The target is a phenazine biosynthesis protein from Bifidobacteriaceae. Its binding site spans helices, strands and loops, and mixes aromatic and aliphatic side chains with polar and charged ones.

Target sequence: MNASSNTSPSSPSDNKTSFTNPTGDASQAEVNRRTVERFLASGHGDALLHRHELFCTDAISGLWTTDSGAPAYAQGRDNIAKYDVWSSQHFPDWEWFNVHIWTTDDPDWLWAEADGRGTVILPGHDPVHYENHFLYSFEMRDGLIAREREFMNPVIEMKALGLDTPTIDLGDFPQA

The binder is a nanobody (VHH) of 112 residues, with this starting sequence: EVQLVESGGGLVQAGGSLRLSCVASGITNGPYYQAWYRQPPGNERDWVATIYFSTGTYADSVKGRFTVSRDNAKNTLYLQMNSLEPEDTATYYCWDFLGNIWGQGTLVTVSS

Structure prediction before any mutation:
């Protein structure tokens, strides 16, 4: 089976690494993949400070894995830009790696897996090295991001900051 | 657009208590990381307390006297200030990480 020999879609790096919106005969799915590739190539520095340009004017961007279960998000490209300025100062060396982008039957709906690492600098905490695992959902409109949902493990981040974290009770779970 | 409005400031005698509120309005939902800062008269803005999810951290000068908390259903951040000292006199500001925005401030004056 040809698909089973490549059982998962390959990394978006196979996409010739262009992070501009192409013109000409590229499919909408290919345009959308390139936009998401640019998002996940924008971890710090100037690339991060321009990342808001990848979003629709009315876009939503944020975290869905919160302690309350309610999402925490920014509404609008201008607010996303403000967050990216803050992020560039407090996560000055953030790096995405192990990036895999998955297209779906809907060309305007993509998923991505990525790992991230960097130094976190926040008030009330010593600088700390932090790593996490991320899932992203992207809803696209006209080659731009209309909604970006981040799913990550907040317990890892809380532990890195020295905060109290929940304990999982393994009561009836199978044990060795 | 997200807006933050602080309230609850006022004049209080030393040893007294106040509770400050910061109501987030607009479209920001479920704050991820919020903080309280204060600006004493004629001085720069100082960090007071941070809440990350439901866990608070505090500047040394306020530990044990101040408590930060949040009611997500009301989209409101609180600062409970106990055992107030004249040195706590300042304009208190809340801050929200997702919008990188500040409130307009609420004045707390602690008299001796």
């Amino acid at each position: 089976m040809n698909a089973s020999s490549n059982t998962s879609p390959s990394s978006p790096s196979d996409n010739k690494t262009s992070f501009t919106n192409p013109t000409g005969d590229a499919s909408q799915a290919e345009v959308n993949r390139r936009t998401v590739e640019r998002f996940l190539a924008s971890g710090h520095g100037d690339a991060l400070l321009h990342r808001h340009e990848l979003f629709c004017t009315d876009a939503i961007s944020g975290l869905w894995t919160t302690d309350s279960g309610a999402p925490a998000y920014a509404q609008g490209r201008d607010n996303i830009a403000k967050y990216d300025v803050w992020s560039s100062q407090h996560f000055p060396d953030w790096e995405w790696f192990n990036v895999h982008i998955w297209t779906t039957d809907d060309p305007d709906w993509l998923w991505a897996e990525a790992d991230g690492r960097g130094t976190v600098i926040l008030p009330g905490h010593d600088p700390v090295h932090y790593e996490n695992h991320f899932l992203y959902s992207f809803e696209m409109r006209d080659g731009l991001i209309a909604r970006e949902r981040e799913f990550m493990n907040p317990v890892i981040e809380m532990k890195a900051l020295g905060l109290d974290t929940p304990t999982i009770d393994l009561g009836d779970f199978p044990q060795a | 657009e997200v807006q933050l409005v602080e309230s609850g400031g006022g004049l209080v005698q030393a040893g007294g208590s106040l509770r400050l509120s910061c109501v987030a309005s607009g479209i920001t939902n479920g704050p991820y990381y919020q903080a309280w800062y204060r600006q004493p008269p004629g001085n720069e803005r100082d960090w007071v307390a941070t809440i990350y999810f439901s866990t608070g951290t505090y500047a040394d000068s306020v530990k044990g006297r101040f408590t930060v908390s949040r009611d997500n259903a009301k989209n409101t951040l609180y600062l409970q200030m106990n055992s107030l000292e004249p040195e706590d006199t300042a304009t208190y500001y809340c801050w929200d990480f997702l919008g990188n925005i500040w409130g307009q401030g609420t004045l707390v004056t602690v008299s001796s």

Numbering runs sequentially along each chain and follows no antibody scheme. All structures and binding effects described here are computed, not measured. Each variant is made from, and compared with, the best design so far, called the parent.

## Variant 1: position 55

Q: What does p.Thr55Val do in the binder's CDR2?

A: It is predicted to leave binding about the same, so the parent stays. Threonine and valine both rest against target Leu163. Their branched shapes are similar, which suggests that the hydroxyl matters little here.

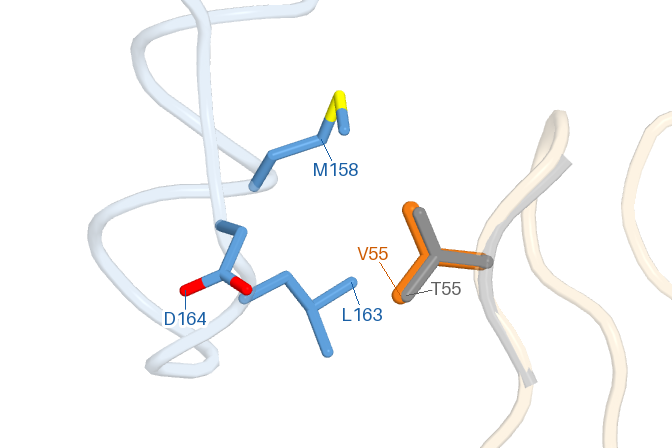
The p.Thr55Val site, with the old side chain gray, the new one orange, and target Met158, Leu163 and Asp164 blue. Dashes in these pictures mark polar contacts in a single prediction; the text counts only contacts that most of the models share.

## Variant 2: position 99

Q: How does adding a side chain to CDR3 with p.Gly99Ile affect the design?

A: The calculation has no real preference, and glycine is retained. Like glycine, isoleucine only grazes target Lys82, so its hydrophobic bulk apparently finds nothing to settle against.

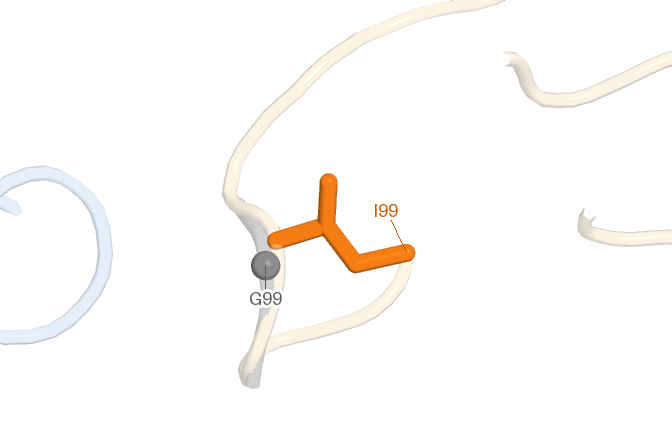
The p.Gly99Ile site, with no target residue near enough to be drawn.

## Variant 3: position 54

Q: What follows from p.Ser54Leu in CDR2?

A: This replacement is predicted to weaken binding and is dropped. Ser54 hydrogen-bonds to target Asp67 through both backbone and side chain. The variant cannot be placed reliably on the target, so its contacts are unknown, but a bulky nonpolar group plausibly fits poorly beside this acidic loop residue.

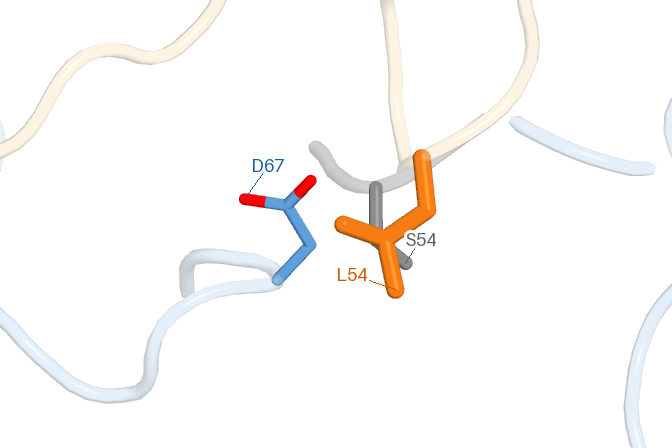
The p.Ser54Leu replacement beside target Asp67.

## Variant 4: position 32

Q: How does p.Tyr32His, an exchange of rings in CDR1, fare?

A: The variant is predicted to bind worse, so tyrosine stays. Tyr32 lies against target Leu63 and Ala72, whereas histidine reaches only Leu63. Binder Phe53 also loses its contact with that leucine. The shorter, more polar ring probably covers this nonpolar strand surface less well.

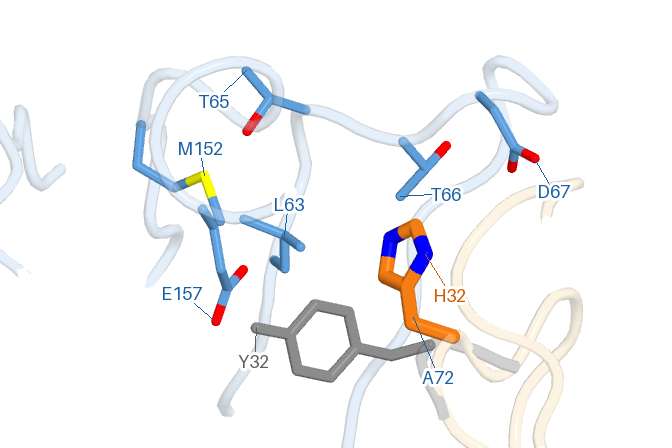
The p.Tyr32His replacement among target Leu63, Thr66, Ala72, Glu157 and their neighbors.

## Variant 5: position 28

Q: What is the effect of p.Thr28Leu in CDR1?

A: Predicted binding is essentially unchanged, and the replacement is not kept. Both residues merely brush target Tyr73, so extra aliphatic surface seems to add little here.

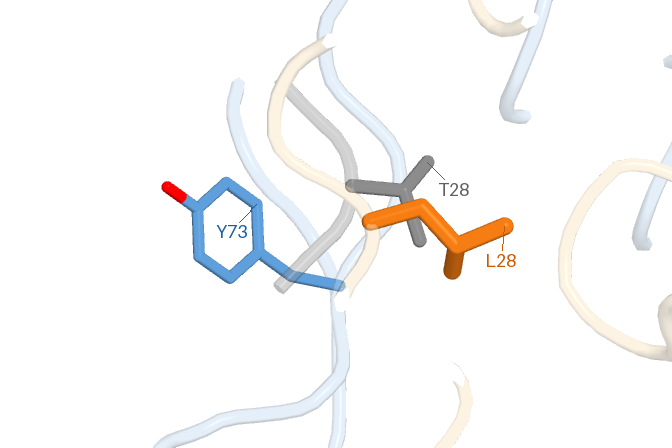
The p.Thr28Leu replacement near target Tyr73.

## Variant 6: positions 27 and 53

Q: What happens when p.Ile27Phe in CDR1 accompanies p.Phe53Asn in CDR2?

A: The pair is strongly disfavored by the calculation and discarded. Ile27 has no stable contact with the target, while Phe53 nestles among target Leu63, Thr66, Asp67, Pro154 and Met158. No dependable model of the new complex emerges. Trading that ring for a small polar amide is the likelier cause, although this variant cannot separate the two replacements.

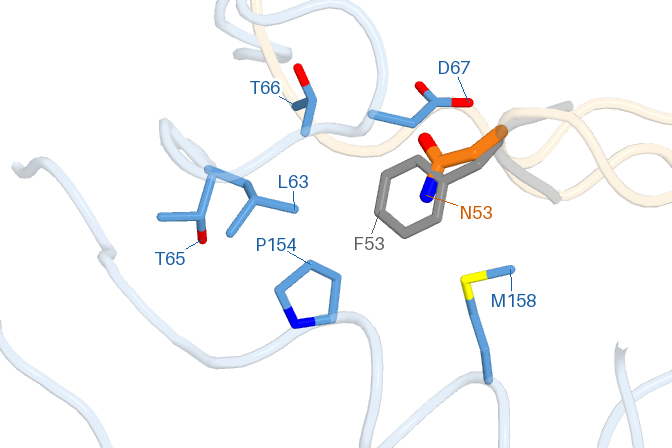
The p.Phe53Asn replacement overlaid on the parent's pose, with target Leu63, Thr65, Thr66, Asp67, Pro154 and Met158.

## Variant 7: position 53

Q: What does p.Phe53Val do by itself?

A: It is predicted to weaken binding greatly, and Phe53 remains. Again the binder's placement is uncertain. Valine is hydrophobic but short, so the pocket between target Leu63, Pro154 and Met158 appears to need the reach and broad face of a ring as well as nonpolar character.

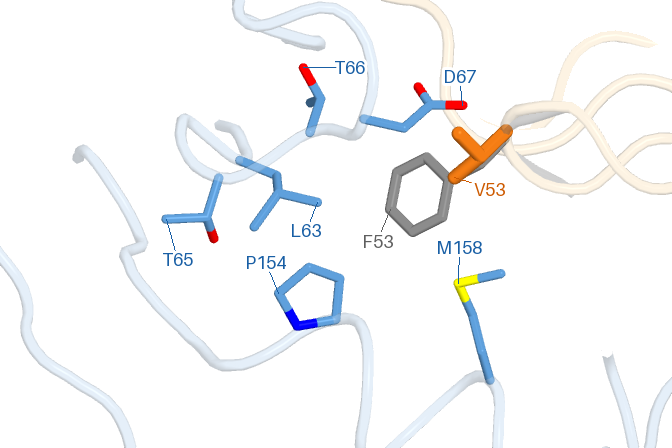
The p.Phe53Val replacement overlaid on the parent's pose, with target Leu63, Thr65, Thr66, Asp67, Pro154 and Met158.

## Variant 8: position 54

Q: How does the design respond to p.Ser54Gly in CDR2?

A: It is predicted to bind better, and this variant becomes the parent. Glycine gives up the side-chain hydrogen bond to target Asp67 but keeps the backbone one. Binder framework residue Arg70 gains a salt bridge to Asp67, while binder Phe53 loses touch with target Leu63.

Leucine and glycine both lack serine's hydroxyl, so their opposite outcomes may reflect size. Glycine could leave the room or flexibility for the charged pair to meet.

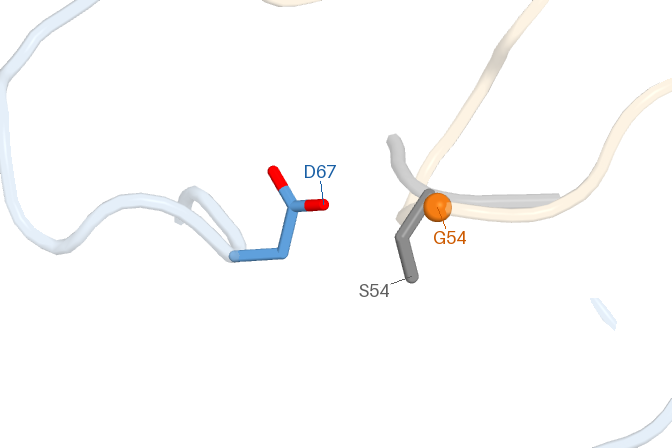
The p.Ser54Gly replacement beside target Asp67.

## Variant 9: positions 29 and 98

Q: What comes of combining p.Asn29Trp in CDR1 with p.Leu98Phe in CDR3?

A: Together they are predicted to weaken binding, and neither is carried forward. Trp29 keeps asparagine's contact with target Tyr73 and adds Ala72. Phe98 keeps leucine's contact with target Ala72 but trades Tyr73 for Leu63. The two large rings may compete for the same stretch of strand.

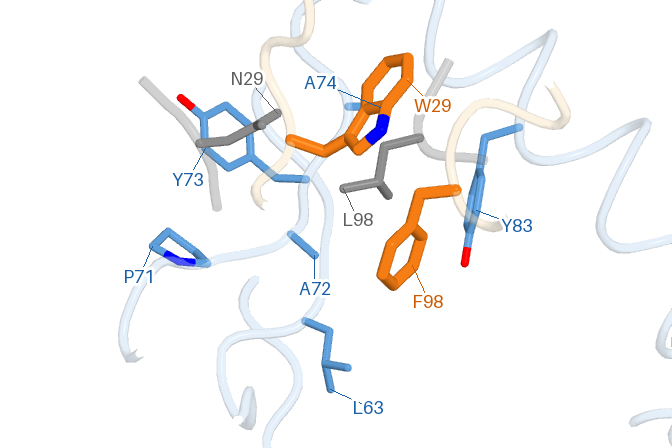
The p.Asn29Trp and p.Leu98Phe replacements with target Leu63, Pro71, Ala72, Tyr73, Ala74 and Tyr83.

## Variant 10: position 95

Q: How does p.Trp95Val in CDR3 fare?

A: The calculation disfavors it, so tryptophan stays. Trp95 leans on target Trp86 in a helix, whereas valine makes no lasting contact, presumably because it is too short. Binder Arg70 also loses its salt bridge to target Asp67, and binder Asn100 its packing against target Lys82, suggesting that the indole helps seat the whole nanobody.

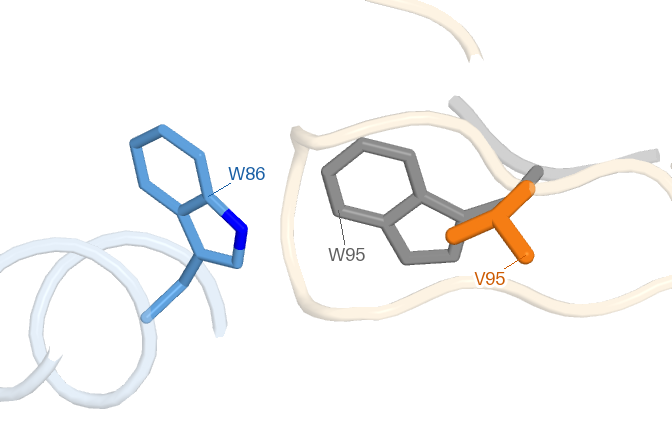
The p.Trp95Val replacement next to target Trp86.

## Variant 11: position 98

Q: What does p.Leu98Phe do alone?

A: The variant is predicted to bind about as well as the parent, which stays. Phenylalanine keeps target Ala72 and Tyr73 and adds Ala74 and Tyr83, while binder Thr57 picks up target His125. The wider contact brings no computed gain. The setback in variant 9 therefore probably involves Trp29, alone or combined with Phe98.

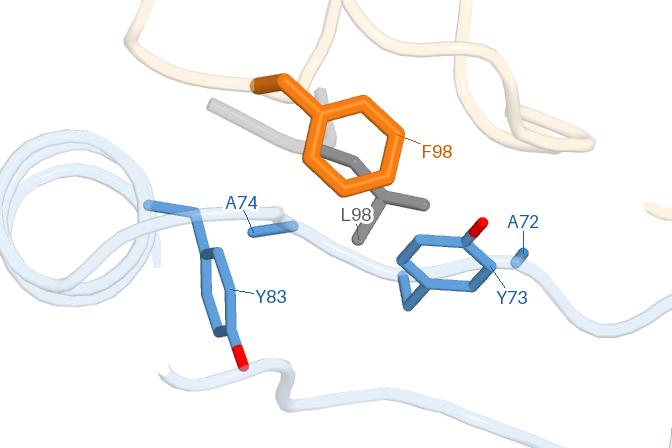
The p.Leu98Phe replacement with target Ala72, Tyr73, Ala74 and Tyr83.

## Variant 12: position 28

Q: What follows from p.Thr28Phe in CDR1?

A: This replacement is predicted to strengthen binding and joins Gly54 in the parent. Thr28, at this stage, hydrogen-bonds to target Tyr73, whereas phenylalanine only skims that residue. These contacts do not explain the gain. Leucine makes no difference in the starting design, so hydrophobicity alone is a doubtful explanation too.

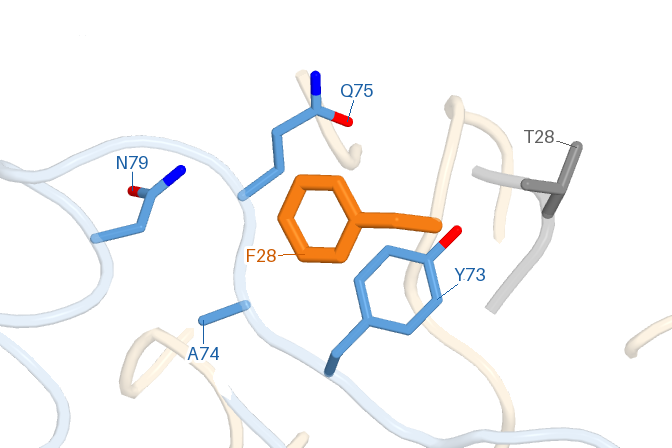
The p.Thr28Phe replacement with target Tyr73, Ala74, Gln75 and Asn79.

## Variant 13: position 55

Q: How does p.Thr55Val behave in the current parent?

A: Once more, predicted binding hardly moves, and threonine is retained. Valine turns a glancing contact with target Leu163 into closer packing, and binder Asn29 gains a hydrogen bond between its backbone and that of target Tyr73. These changes yield no evident net benefit.

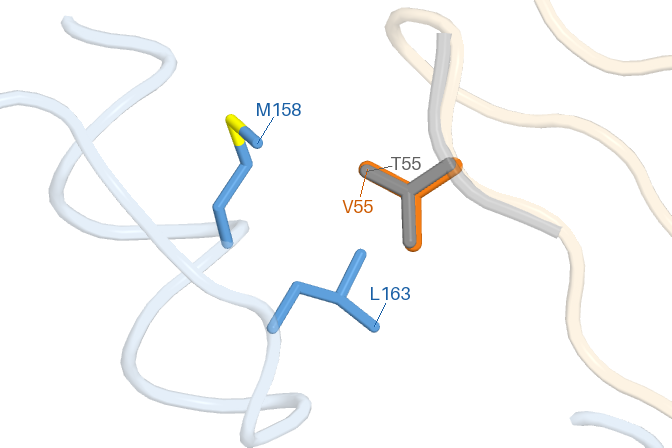
The p.Thr55Val replacement near target Met158 and Leu163.

## Variant 14: positions 33 and 97

Q: What is the effect of p.Tyr33Met in CDR1 together with p.Phe97Tyr in CDR3?

A: The variant is predicted to bind worse and is set aside. Tyr33 sits against target Leu122, which methionine scarcely reaches, and binder Tyr32 loses contact with target Thr66. Either ring at position 97 meets target Tyr83 and Trp86. The contacts point toward position 33, but neither replacement is isolated here.

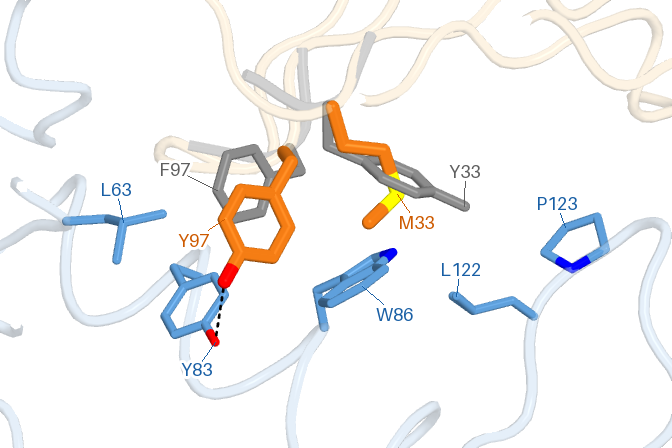
The p.Tyr33Met and p.Phe97Tyr replacements with target Leu63, Tyr83, Trp86, Leu122 and Pro123.

## Variant 15: position 33

Q: What happens with p.Tyr33Leu?

A: It is predicted to weaken binding sharply, so Tyr33 stays. Leucine contacts target Trp86 instead of Leu122. Neighboring binder Tyr32 loses both its packing against target Thr66 and its hydrogen bond to target Glu157. Since both variants lacking Tyr33 disturb Tyr32, the ring may help hold this part of CDR1 in place.

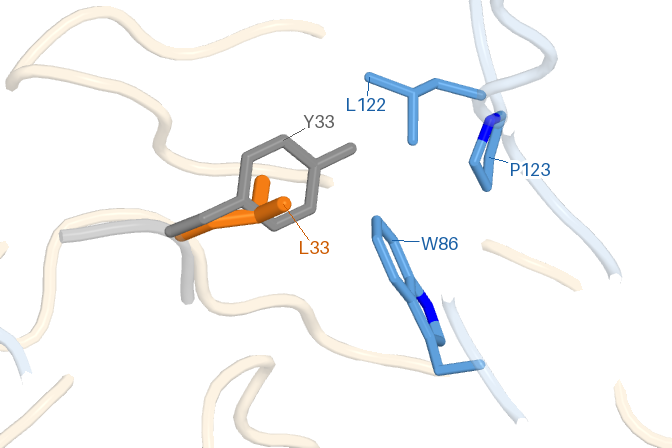
The p.Tyr33Leu replacement with target Trp86, Leu122 and Pro123.

## Variant 16: position 98

Q: How does the design respond to p.Leu98Ala in CDR3?

A: The replacement is favored by the calculation and is carried forward with Phe28 and Gly54. Leucine touches target Ala72 and Tyr73, while alanine keeps only Tyr73. However, binder Phe97 now reaches target Ala72, and binder Asn100 hydrogen-bonds to the backbone of target Lys82. Leucine and phenylalanine both seem tolerated, but a small side chain may let the rest of CDR3 settle closer.

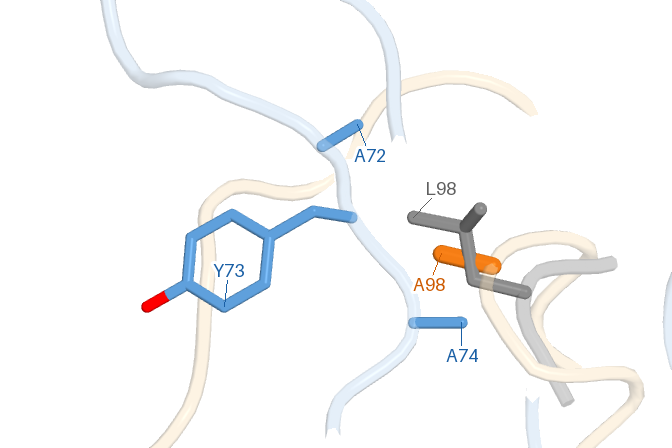
The p.Leu98Ala replacement with target Ala72, Tyr73 and Ala74.

## Variant 17: positions 52 and 97

Q: What comes of pairing p.Tyr52His in CDR2 with p.Phe97Tyr in CDR3?

A: The pair is predicted to strengthen binding, and both replacements are kept. Tyr52 hydrogen-bonds to target Glu157 and lies against Glu157, Leu161 and Leu163, whereas histidine retains only the packing against Glu157. Tyr97 keeps target Tyr83 but loses Ala72. Elsewhere, binder Pro31 gains packing and a backbone hydrogen bond with target Ser68, and binder Phe53 reaches target Glu157.

Both replaced positions lose contacts, so the benefit may come from their neighbors fitting better. Neither replacement can be credited alone.

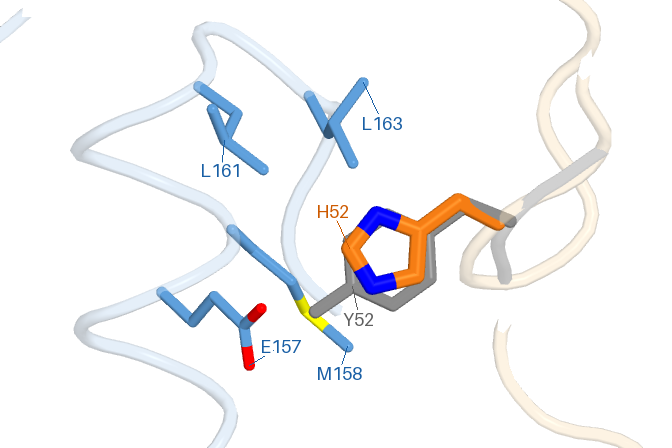
The p.Tyr52His replacement with target Glu157, Met158, Leu161 and Leu163.

## The resulting design

The best design overall is variant 17, which carries p.Thr28Phe, p.Tyr52His, p.Ser54Gly, p.Phe97Tyr and p.Leu98Ala. It is predicted to bind far better than the starting nanobody, and its interface is modelled with confidence.

Final sequence: EVQLVESGGGLVQAGGSLRLSCVASGIFNGPYYQAWYRQPPGNERDWVATIHFGTGTYADSVKGRFTVSRDNAKNTLYLQMNSLEPEDTATYYCWDYAGNIWGQGTLVTVSS

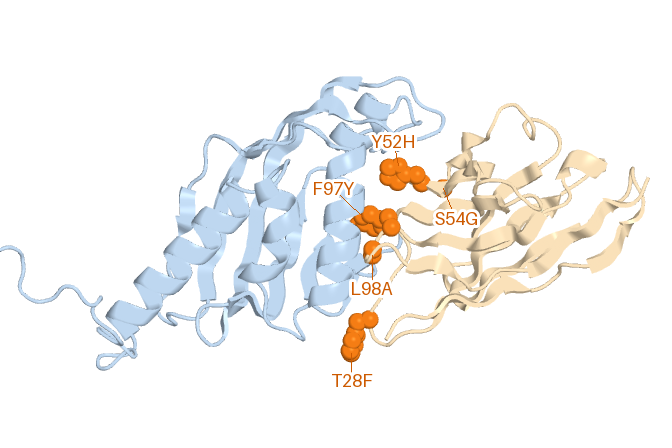
The whole final complex, with the target pale blue, the binder pale orange, and side chains that differ from the start as orange spheres.

## What this target wants from a binder

The predictions favor an interface built on aromatic side chains at binder positions 32, 33, 53 and 95. In the final model, Phe53 lies among target Asp67, Pro154, Glu157, Met158 and Leu163. Binder Tyr32 covers target Leu63 and Thr66 and hydrogen-bonds to Glu157. Binder Tyr33 meets target Leu122, and binder Trp95 meets target Trp86.

Around these rings, the calculation prefers small residues at two positions: glycine at 54, where binder Arg70 can then pair with target Asp67, and alanine at 98, beside target Ala72 and Tyr73. It also favors binder Phe28, which in the final model rests on target Tyr73 and forms a backbone hydrogen bond to it. Binder His52 and Tyr97 are supported only as a pair, while valine at 55 and isoleucine at 99 make little predicted difference.

The predictions argue against shrinking the four central aromatics, especially Phe53 and Tyr33, against leucine at 54, and against combining tryptophan at 29 with phenylalanine at 98. They do not consistently reward more contacts at the replaced residue, so each replacement is best judged by its effect on the whole interface.